# An antibody interface with molybdopterin-guanine dinucleotide biosynthesis protein B

The starting design is an antibody Fv whose loops lie across a largely helical surface of molybdopterin-guanine dinucleotide biosynthesis protein B from uncultured Oscillibacter sp.

Target: MAEVYVFAAWSGTGKTAYLEKLIFCLGQLGLTAAVVKHDVHGLALDRPGKDSRRLFQAGAEATAVVCGGEVLLHRRDEPTLEEVLALLPPADLVLVEGFKASCYPKIAIYRAASGKPLAAEPEECLAVVTDTVLDVSCPQFPLDEPAALAAFLAARHSGG

Starting design: VH: EVQLQQSGPGLVKPSQTLSLTCAISGDSITALLASWNWIRQSPSRGLEWLGRTLVYSGERNDYAVSVKSRITINPDTSKNQFSLQLNSVTPEDTAVYYCARSALEVLGNGGVLHSDVWGQGTMVTVSS VL: QAVVTQPASVSGSPGQSITISCTGTSSNPLIIEYASWYQQHPGKAPKLIIYEVSKRASGISYRFSGSKSGNTASLTISGLQAEDEANYYCSSFDRGQSFGGGTKVTVL

Here is the predicted structure of the unmutated complex.
Amino acid sequence: MAEVYVFAAWSGTGKTAYLEKLIFCLGQLGLTAAVVKHDVHGLALDRPGKDSRRLFQAGAEATAVVCGGEVLLHRRDEPTLEEVLALLPPADLVLVEGFKASCYPKIAIYRAASGKPLAAEPEECLAVVTDTVLDVSCPQFPLDEPAALAAFLAARHSGG
Amino acid sequence: EVQLQQSGPGLVKPSQTLSLTCAISGDSITALLASWNWIRQSPSRGLEWLGRTLVYSGERNDYAVSVKSRITINPDTSKNQFSLQLNSVTPEDTAVYYCARSALEVLGNGGVLHSDVWGQGTMVTVSS
Amino acid sequence: QAVVTQPASVSGSPGQSITISCTGTSSNPLIIEYASWYQQHPGKAPKLIIYEVSKRASGISYRFSGSKSGNTASLTISGLQAEDEANYYCSSFDRGQSFGGGTKVTVL
């Protein structure tokens, strides 16, 4: 069963860039990852599937684009996090952005220059990723060392 | 000091199975931040990663697509060693075979997996 | 397919500096971000010299340095010496370890 981690961060903290590197490091450690993002601003499909976007807007219940070892499925739905998780192919980890009310372990990403507080209550956090030392009791990982968090997650996955 | 010692026959007939063993000293095959790899080298293909075993991750194996249908890598935690089996070999499988440890460098430097210890190499010729 | 490419050969005179390039074959910048370099003398196993672009492996001379710019990692050997004559391989990860084709360094 996939291990699910919710990443909490304000905009401007570099969450996407961090997760990109984290996923790469996890892959080097032999762990596969899937990503779930809750985007409250709607879906933007810029280039791939341009014709399928028009067909979807015309009322199609779903469109699917298959190309070069990839598939994009676009459908009308309002799923729960659990329902989205059930749709994912098998993966060792699922990294979630959003779904703030979930009960899954939470990892907060903090950048002092953002001027914003920690994006989750310290007591809710399994760990924090940060560019400065925070007054929290959970483990803290450097923002510029995604391999450190990857190793931590790998140890938890191995049953450690 | 970590050392890898290879053993196995250097001549294999076509259609048979190539089998090699890599013994580990100075480290445990169950080391949390390590994976155990087989890599081969030939003039036509250069260095080619074949696969790895990650015992720390529930005895997980990853194989290169090019050999995935024919390869098996087996860890043996009781003997602190791992093996390579490559089935249905052809002359194109003639190469020097290496085992290697890939370690994650985590503390202070933020590293990722790199192959820092290599076995001595085993020349395997596939010929009738 | 290899995820990185290298020139087939580079040469230099003793005391000079030479640079070997390693260019990603895809637009994924992480391929180069985590590149490693190996030195291999004839008849010997490859030896790790640089990892994570610029970090020297234990016991490796400061004459070896690594850098990156855009989609290219570079290995520089300064103060070129006869023993530097070897093959040099760039390596990265893409669902498995991948090696470049190697660069033969000749010391003139």

All verdicts on binding are computed from predicted structures, and nothing is measured. Binder residues are labelled heavy or light and numbered sequentially along each chain.

Light L30, I31, Y34 and F93 gather around target F24, while light E33 pairs with target K21. In CDR-H2, heavy R52 hydrogen-bonds to the backbone of target G27 and Q28, and heavy R60 forms a salt bridge with target D92. CDR-H1 and CDR-H3 reach a second helix at target A148, A151 and A155.

## The loops over the two helices

Heavy L32G in CDR-H1, made with light S92T in CDR-L3, leaves predicted binding about the same. Glycine gives up the contact with target A155, which appears dispensable, and threonine grazes target F24 just as serine does. The starting design remains the incumbent, the best so far and the basis for the next change.

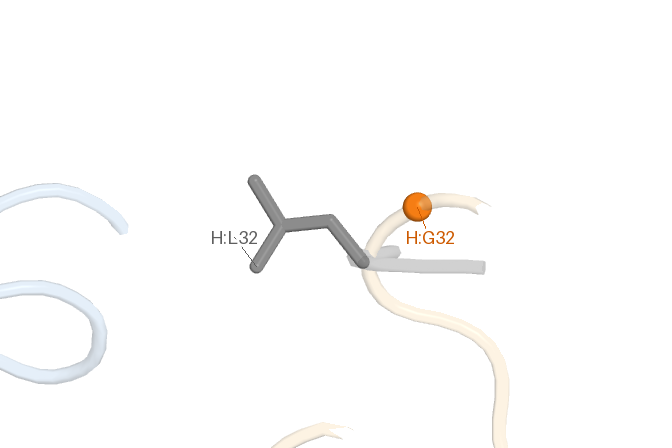
Heavy L32G, with the old binder overlaid on the new pose, shows the old side chain in gray and the new residue in orange, while target residues, blue in other close-ups, are too distant to draw. Throughout, dashed lines are the polar contacts of just the one model drawn; the text counts only contacts that most of the models share.

Combining heavy L113Y in CDR-H3 with light Y34R in CDR-L1 is predicted to impair binding severely. In the incumbent, the leucine lies against target Q28 and L29, and the tyrosine against target F24 and C25. The altered antibody cannot be placed reliably, so extra bulk and a charge on a nonpolar patch are only possible causes.

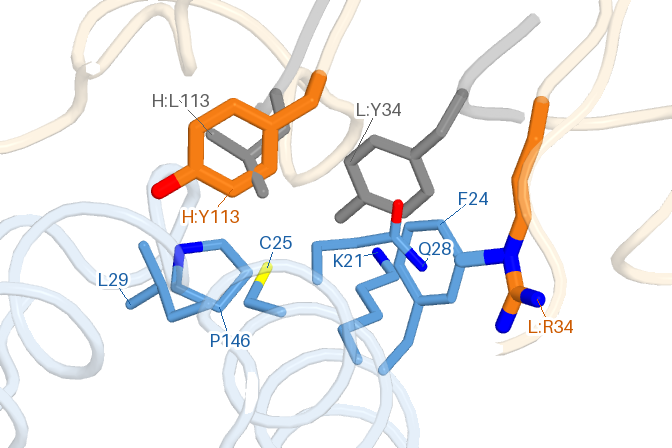
Light Y34R and heavy L113Y are shown with target F24, C25, Q28 and L29.

Heavy R52Y/S57L in CDR-H2, with light L30N in CDR-L1, is predicted to impair binding greatly. The changes remove the arginine that bonds to the target backbone, enlarge a serine near target L31 and S158, and replace a leucine covering target E20, K21 and F24 with a polar residue. No dependable pose emerges to show which matters.

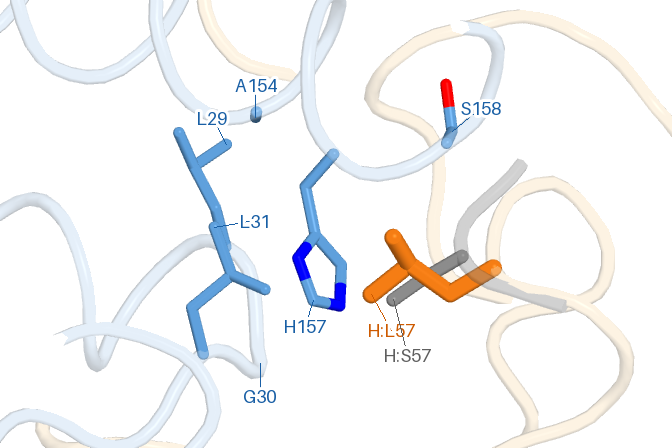
Heavy S57L is shown near target L31, H157 and S158.

Heavy L54F in CDR-H2, paired with light Y34F, is predicted to improve binding, and both changes are carried forward. Heavy F54 covers target L29 as well as G30. Light F34 keeps target F24 and C25 and adds K21, while heavy H114 gains a hydrogen bond to target Q28. Phenylalanine may suit these largely nonpolar surfaces, though this design cannot separate the two changes.

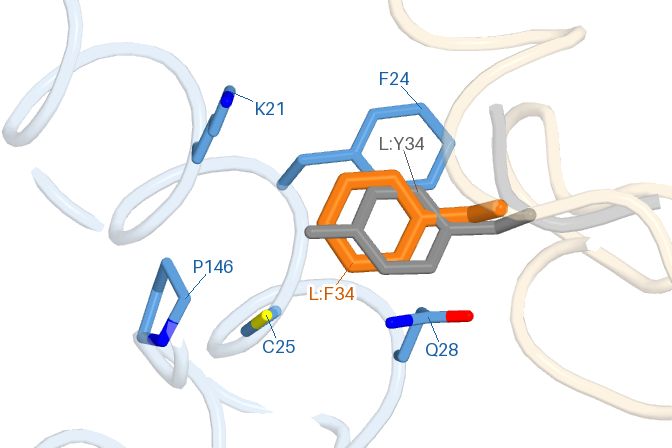
Light Y34F is shown with target K21, F24 and C25.

With heavy L33V in CDR-H1 and light F34P, predicted binding is badly impaired. Valine shortens a side chain that reaches target A151 and A154, and proline removes the aromatic ring from target K21, F24 and C25. Proline could also distort CDR-L1, but the modelled placement is too uncertain to say.

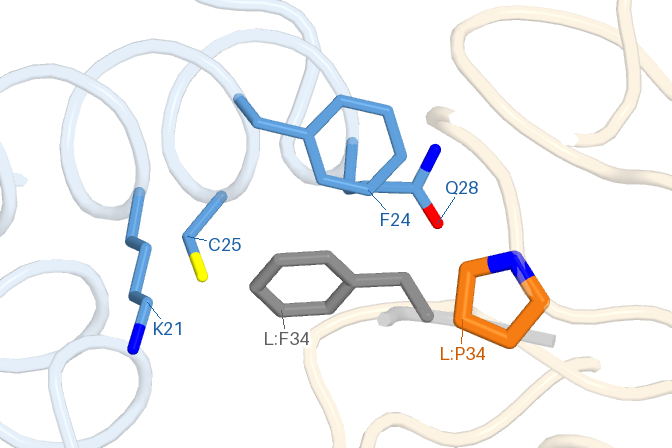
Light F34P is shown beside target K21, F24 and C25.

## Around target E145 and Q28

Light K55R in CDR-L2 makes no appreciable difference to predicted binding and is not retained. The lysine's salt bridge with target E145 gives way to simple packing by arginine. The preserved positive charge may be enough here.

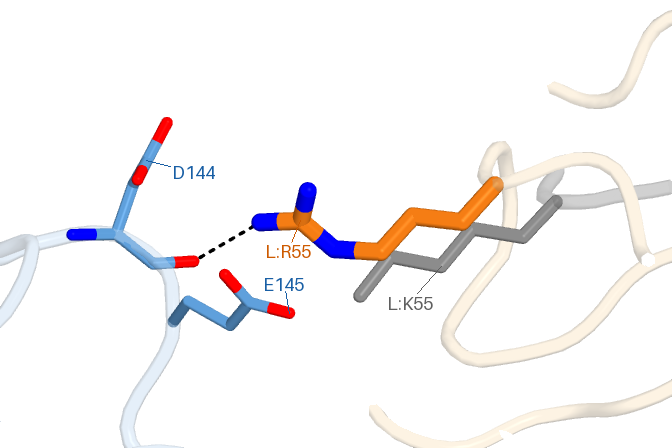
Light K55R is shown with target D144 and E145.

Heavy S57N/H114W, spanning CDR-H2 and CDR-H3, together with light F93V in CDR-L3, is predicted to impair binding sharply. Tryptophan loses the histidine's contacts with target Q28, and valine keeps target F24 and Q28 but no longer reaches G27. Heavy R52 also loses its bond to the target Q28 backbone, suggesting a general loosening around this helix end.

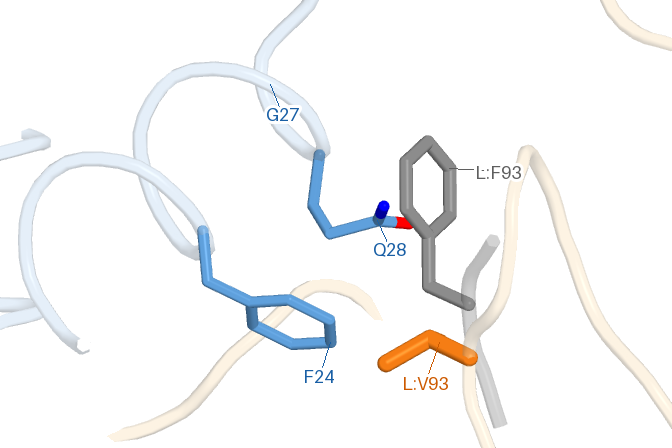
Light F93V is shown against target F24, G27 and Q28.

Heavy R52K/S57N is predicted to impair binding. Asparagine gains a hydrogen bond to the backbone of target G30, but lysine only brushes target Q28, losing the bonds to the G27 and Q28 backbone. Arginine's broad, planar set of donors probably serves this site in a way that charge alone cannot, although its replacement is not tested separately.

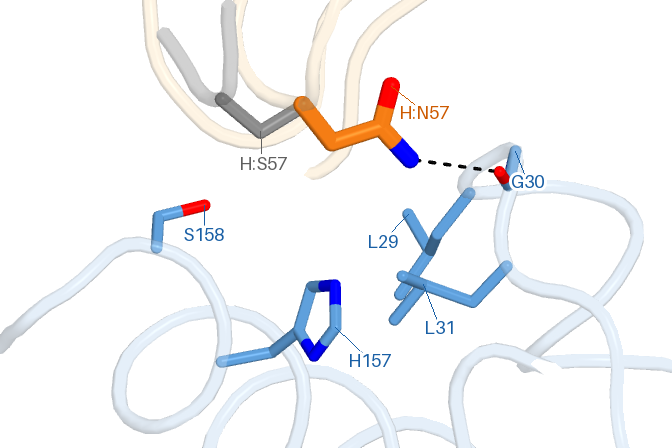
Heavy S57N is shown with target G30, L31 and S158.

On its own, heavy H114Q is predicted to improve binding, giving a new incumbent. Glutamine abandons the hydrogen bond to target Q28 and makes no persistent contact, while heavy V112 shifts from target L29 to A147 and A148. The contacts do not clearly explain the gain, though CDR-H3 may settle more favorably.

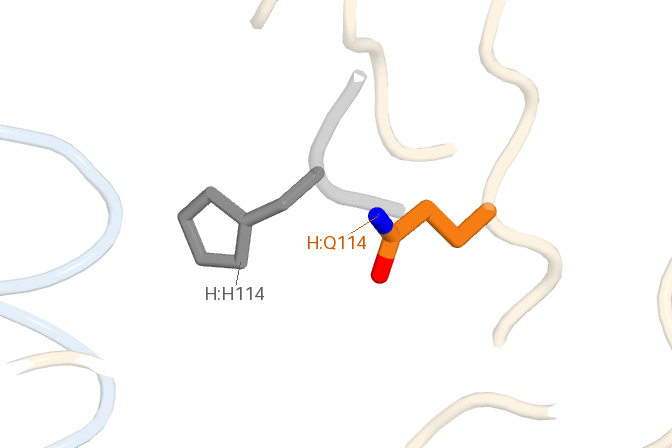
Heavy H114Q is shown with the old binder overlaid on the new pose and no target residue near enough to draw.

## CDR-H2 and its neighbors

Heavy F54L/R60G with light F93E is predicted to impair binding severely. Leucine still touches target L29 and G30, but glycine forfeits the salt bridge to target D92, which now lies near the like-charged heavy E59. Light E93 keeps the old contacts while bringing a carboxylate against target F24. Both electrostatic changes are plausible costs.

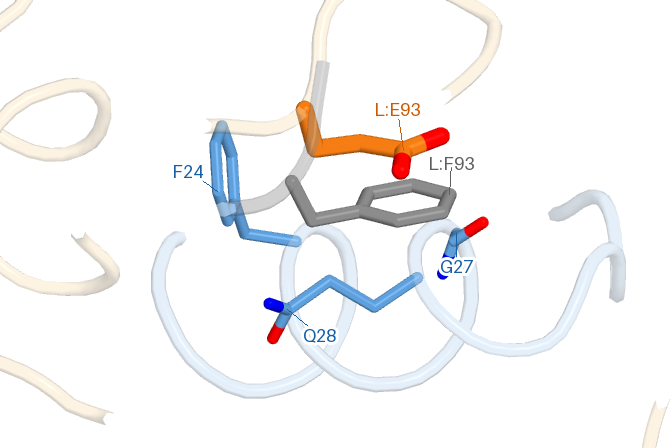
Light F93E is shown with target F24, G27 and Q28.

When heavy Y56Q in CDR-H2 accompanies light E52H in CDR-L2, predicted binding is impaired. Histidine removes a negative charge near target E145, but glutamine scarcely reaches target S158, where the tyrosine rests, and heavy L32 leaves target A155. Lost packing may outweigh any relief from repulsion.

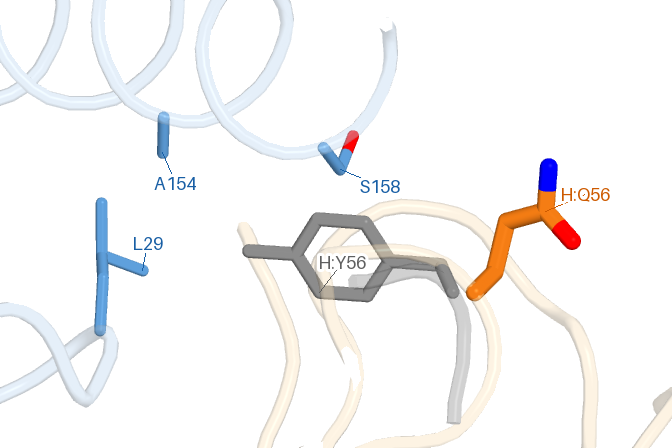
Heavy Y56Q is shown near target L29, A154 and S158.

The reversion heavy F54L leaves predicted binding essentially level, so the incumbent keeps phenylalanine. Leucine holds target G30 but not L29, whose backbone regains a hydrogen bond from heavy Y56. Either side chain seems adequate, which points to light Y34F as the likelier source of the earlier paired gain.

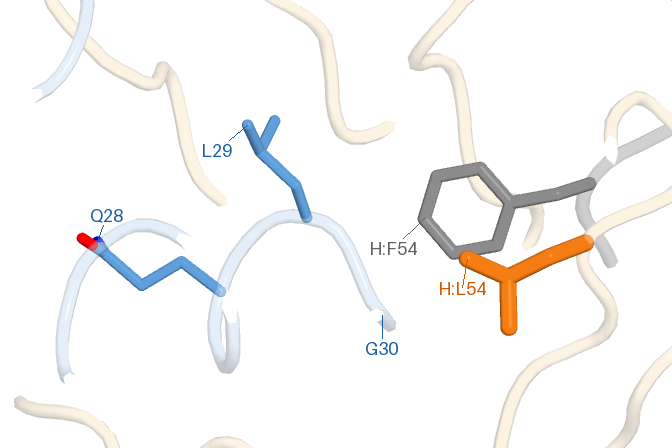
Heavy F54L is shown with target Q28, L29 and G30.

Heavy F54A/V112A, in CDR-H2 and CDR-H3, is predicted to impair binding greatly. Heavy A54 loses target L29 and G30, while heavy A112 leaves target A147 and A148 and merely skims Q28. A methyl group is probably too small at one or both positions.

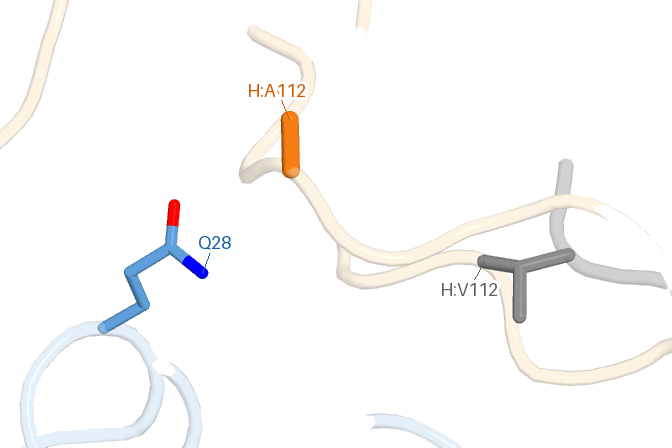
Heavy V112A is shown near target Q28, with the old binder overlaid on the new pose.

## CDR-L1 and CDR-H3

Light F34M is predicted to impair binding. Methionine maintains contact with target K21 and F24 but misses C25, and heavy V112 moves from target A147 and A148 to Q28. This single change suggests that a flat, rigid ring fits the patch better than a flexible hydrophobic chain.

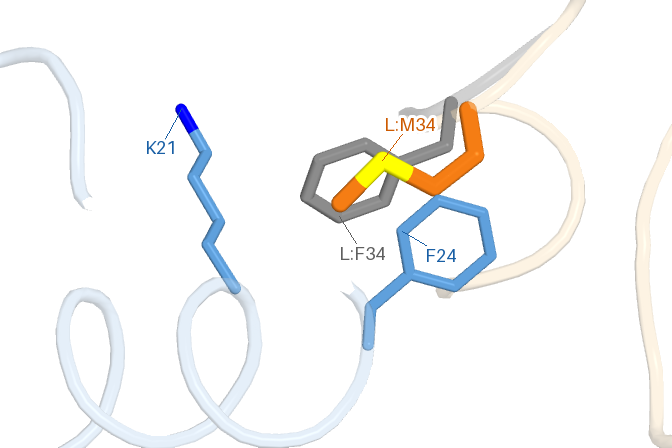
Light F34M is shown with target K21 and F24, with the old binder overlaid on the new pose.

Heavy F54L/S102K/G108E has little effect on predicted binding and is not carried forward. Leucine again gives up target L29 as heavy Y56 recovers its hydrogen bond. Neither new charge in CDR-H3 makes lasting contact with the target, which may be why they are tolerated.

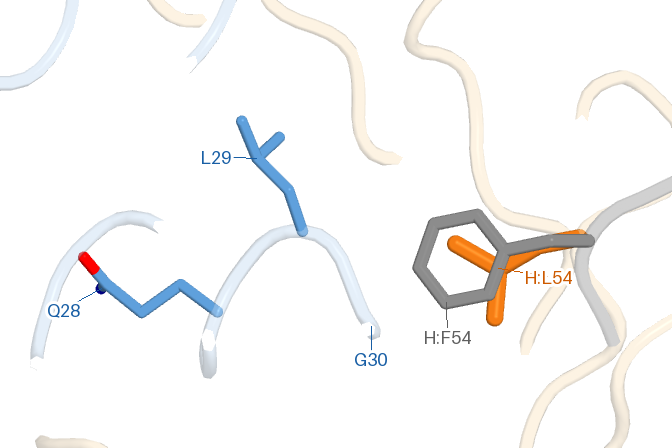
Heavy F54L is shown beside target Q28, L29 and G30.

Heavy V106E/G108P/L113K, all in CDR-H3, is predicted to improve binding and becomes the incumbent. Glutamate surrenders the valine's contact with target A148, proline only grazes target E145, and lysine, like the incumbent's leucine, has no stable partner. Their neighbors rearrange, however: heavy L107 gains target P142 and E145, heavy L104 moves from target L29 to A151, and heavy V112 leaves target A147 and A148. The benefit may come from a reshaped loop, but no single change can be credited.

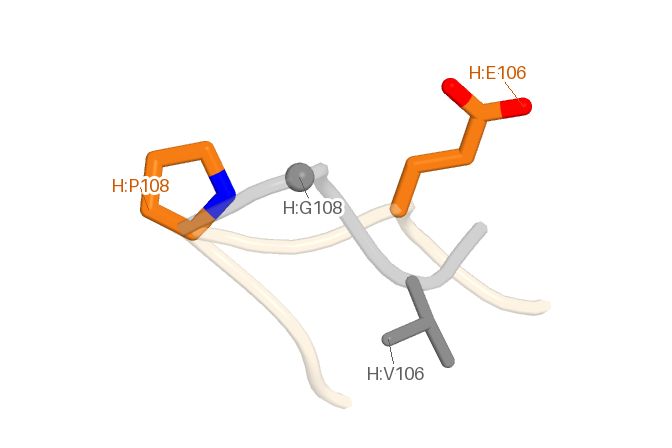
Heavy V106E/G108P is shown with the old binder overlaid on the new pose and no target residue within drawing distance.

## The interface as a whole

This last design is the best overall, with predicted binding greatly improved over the start. It carries heavy L54F/V106E/G108P/L113K/H114Q and light Y34F, and its interface is modelled with confidence.

Final design: VH: EVQLQQSGPGLVKPSQTLSLTCAISGDSITALLASWNWIRQSPSRGLEWLGRTFVYSGERNDYAVSVKSRITINPDTSKNQFSLQLNSVTPEDTAVYYCARSALEELPNGGVKQSDVWGQGTMVTVSS VL: QAVVTQPASVSGSPGQSITISCTGTSSNPLIIEFASWYQQHPGKAPKLIIYEVSKRASGISYRFSGSKSGNTASLTISGLQAEDEANYYCSSFDRGQSFGGGTKVTVL

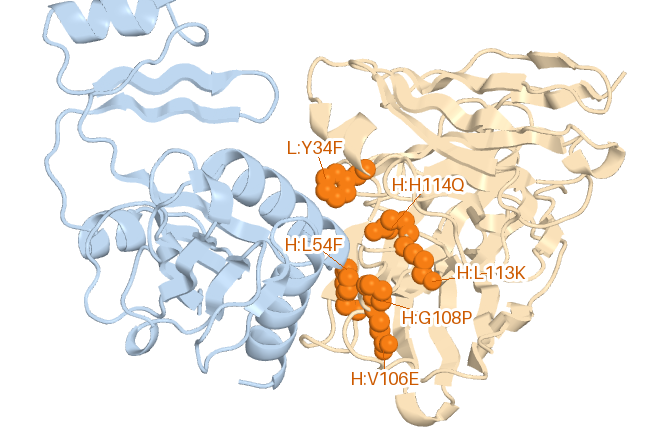
The final complex shows the target in pale blue, the binder in pale orange and the side chains that differ from the start as orange spheres.

The predictions favor a nonpolar cover for target F24 and its neighbors, supplied by light L30, F34 and F93, with the clearest evidence for phenylalanine at light position 34. They also favor keeping arginine at heavy positions 52 and 60, against the target G27 and Q28 backbone and target D92 respectively, although that evidence comes from combined changes. Phenylalanine or leucine serves at heavy position 54 over target G30, alongside heavy Y56. Aliphatic side chains at heavy positions 33, 104, 107 and 112 extend the packing, and light E33 and K55 complement target K21 and E145.

In CDR-H3, the predictions favor glutamine over histidine at heavy position 114 and accept charges at positions that stay clear of the target. They disfavor designs that put charge or proline against the target F24 patch, replace the two interface arginines, or cut heavy positions 54 and 112 back to alanine together.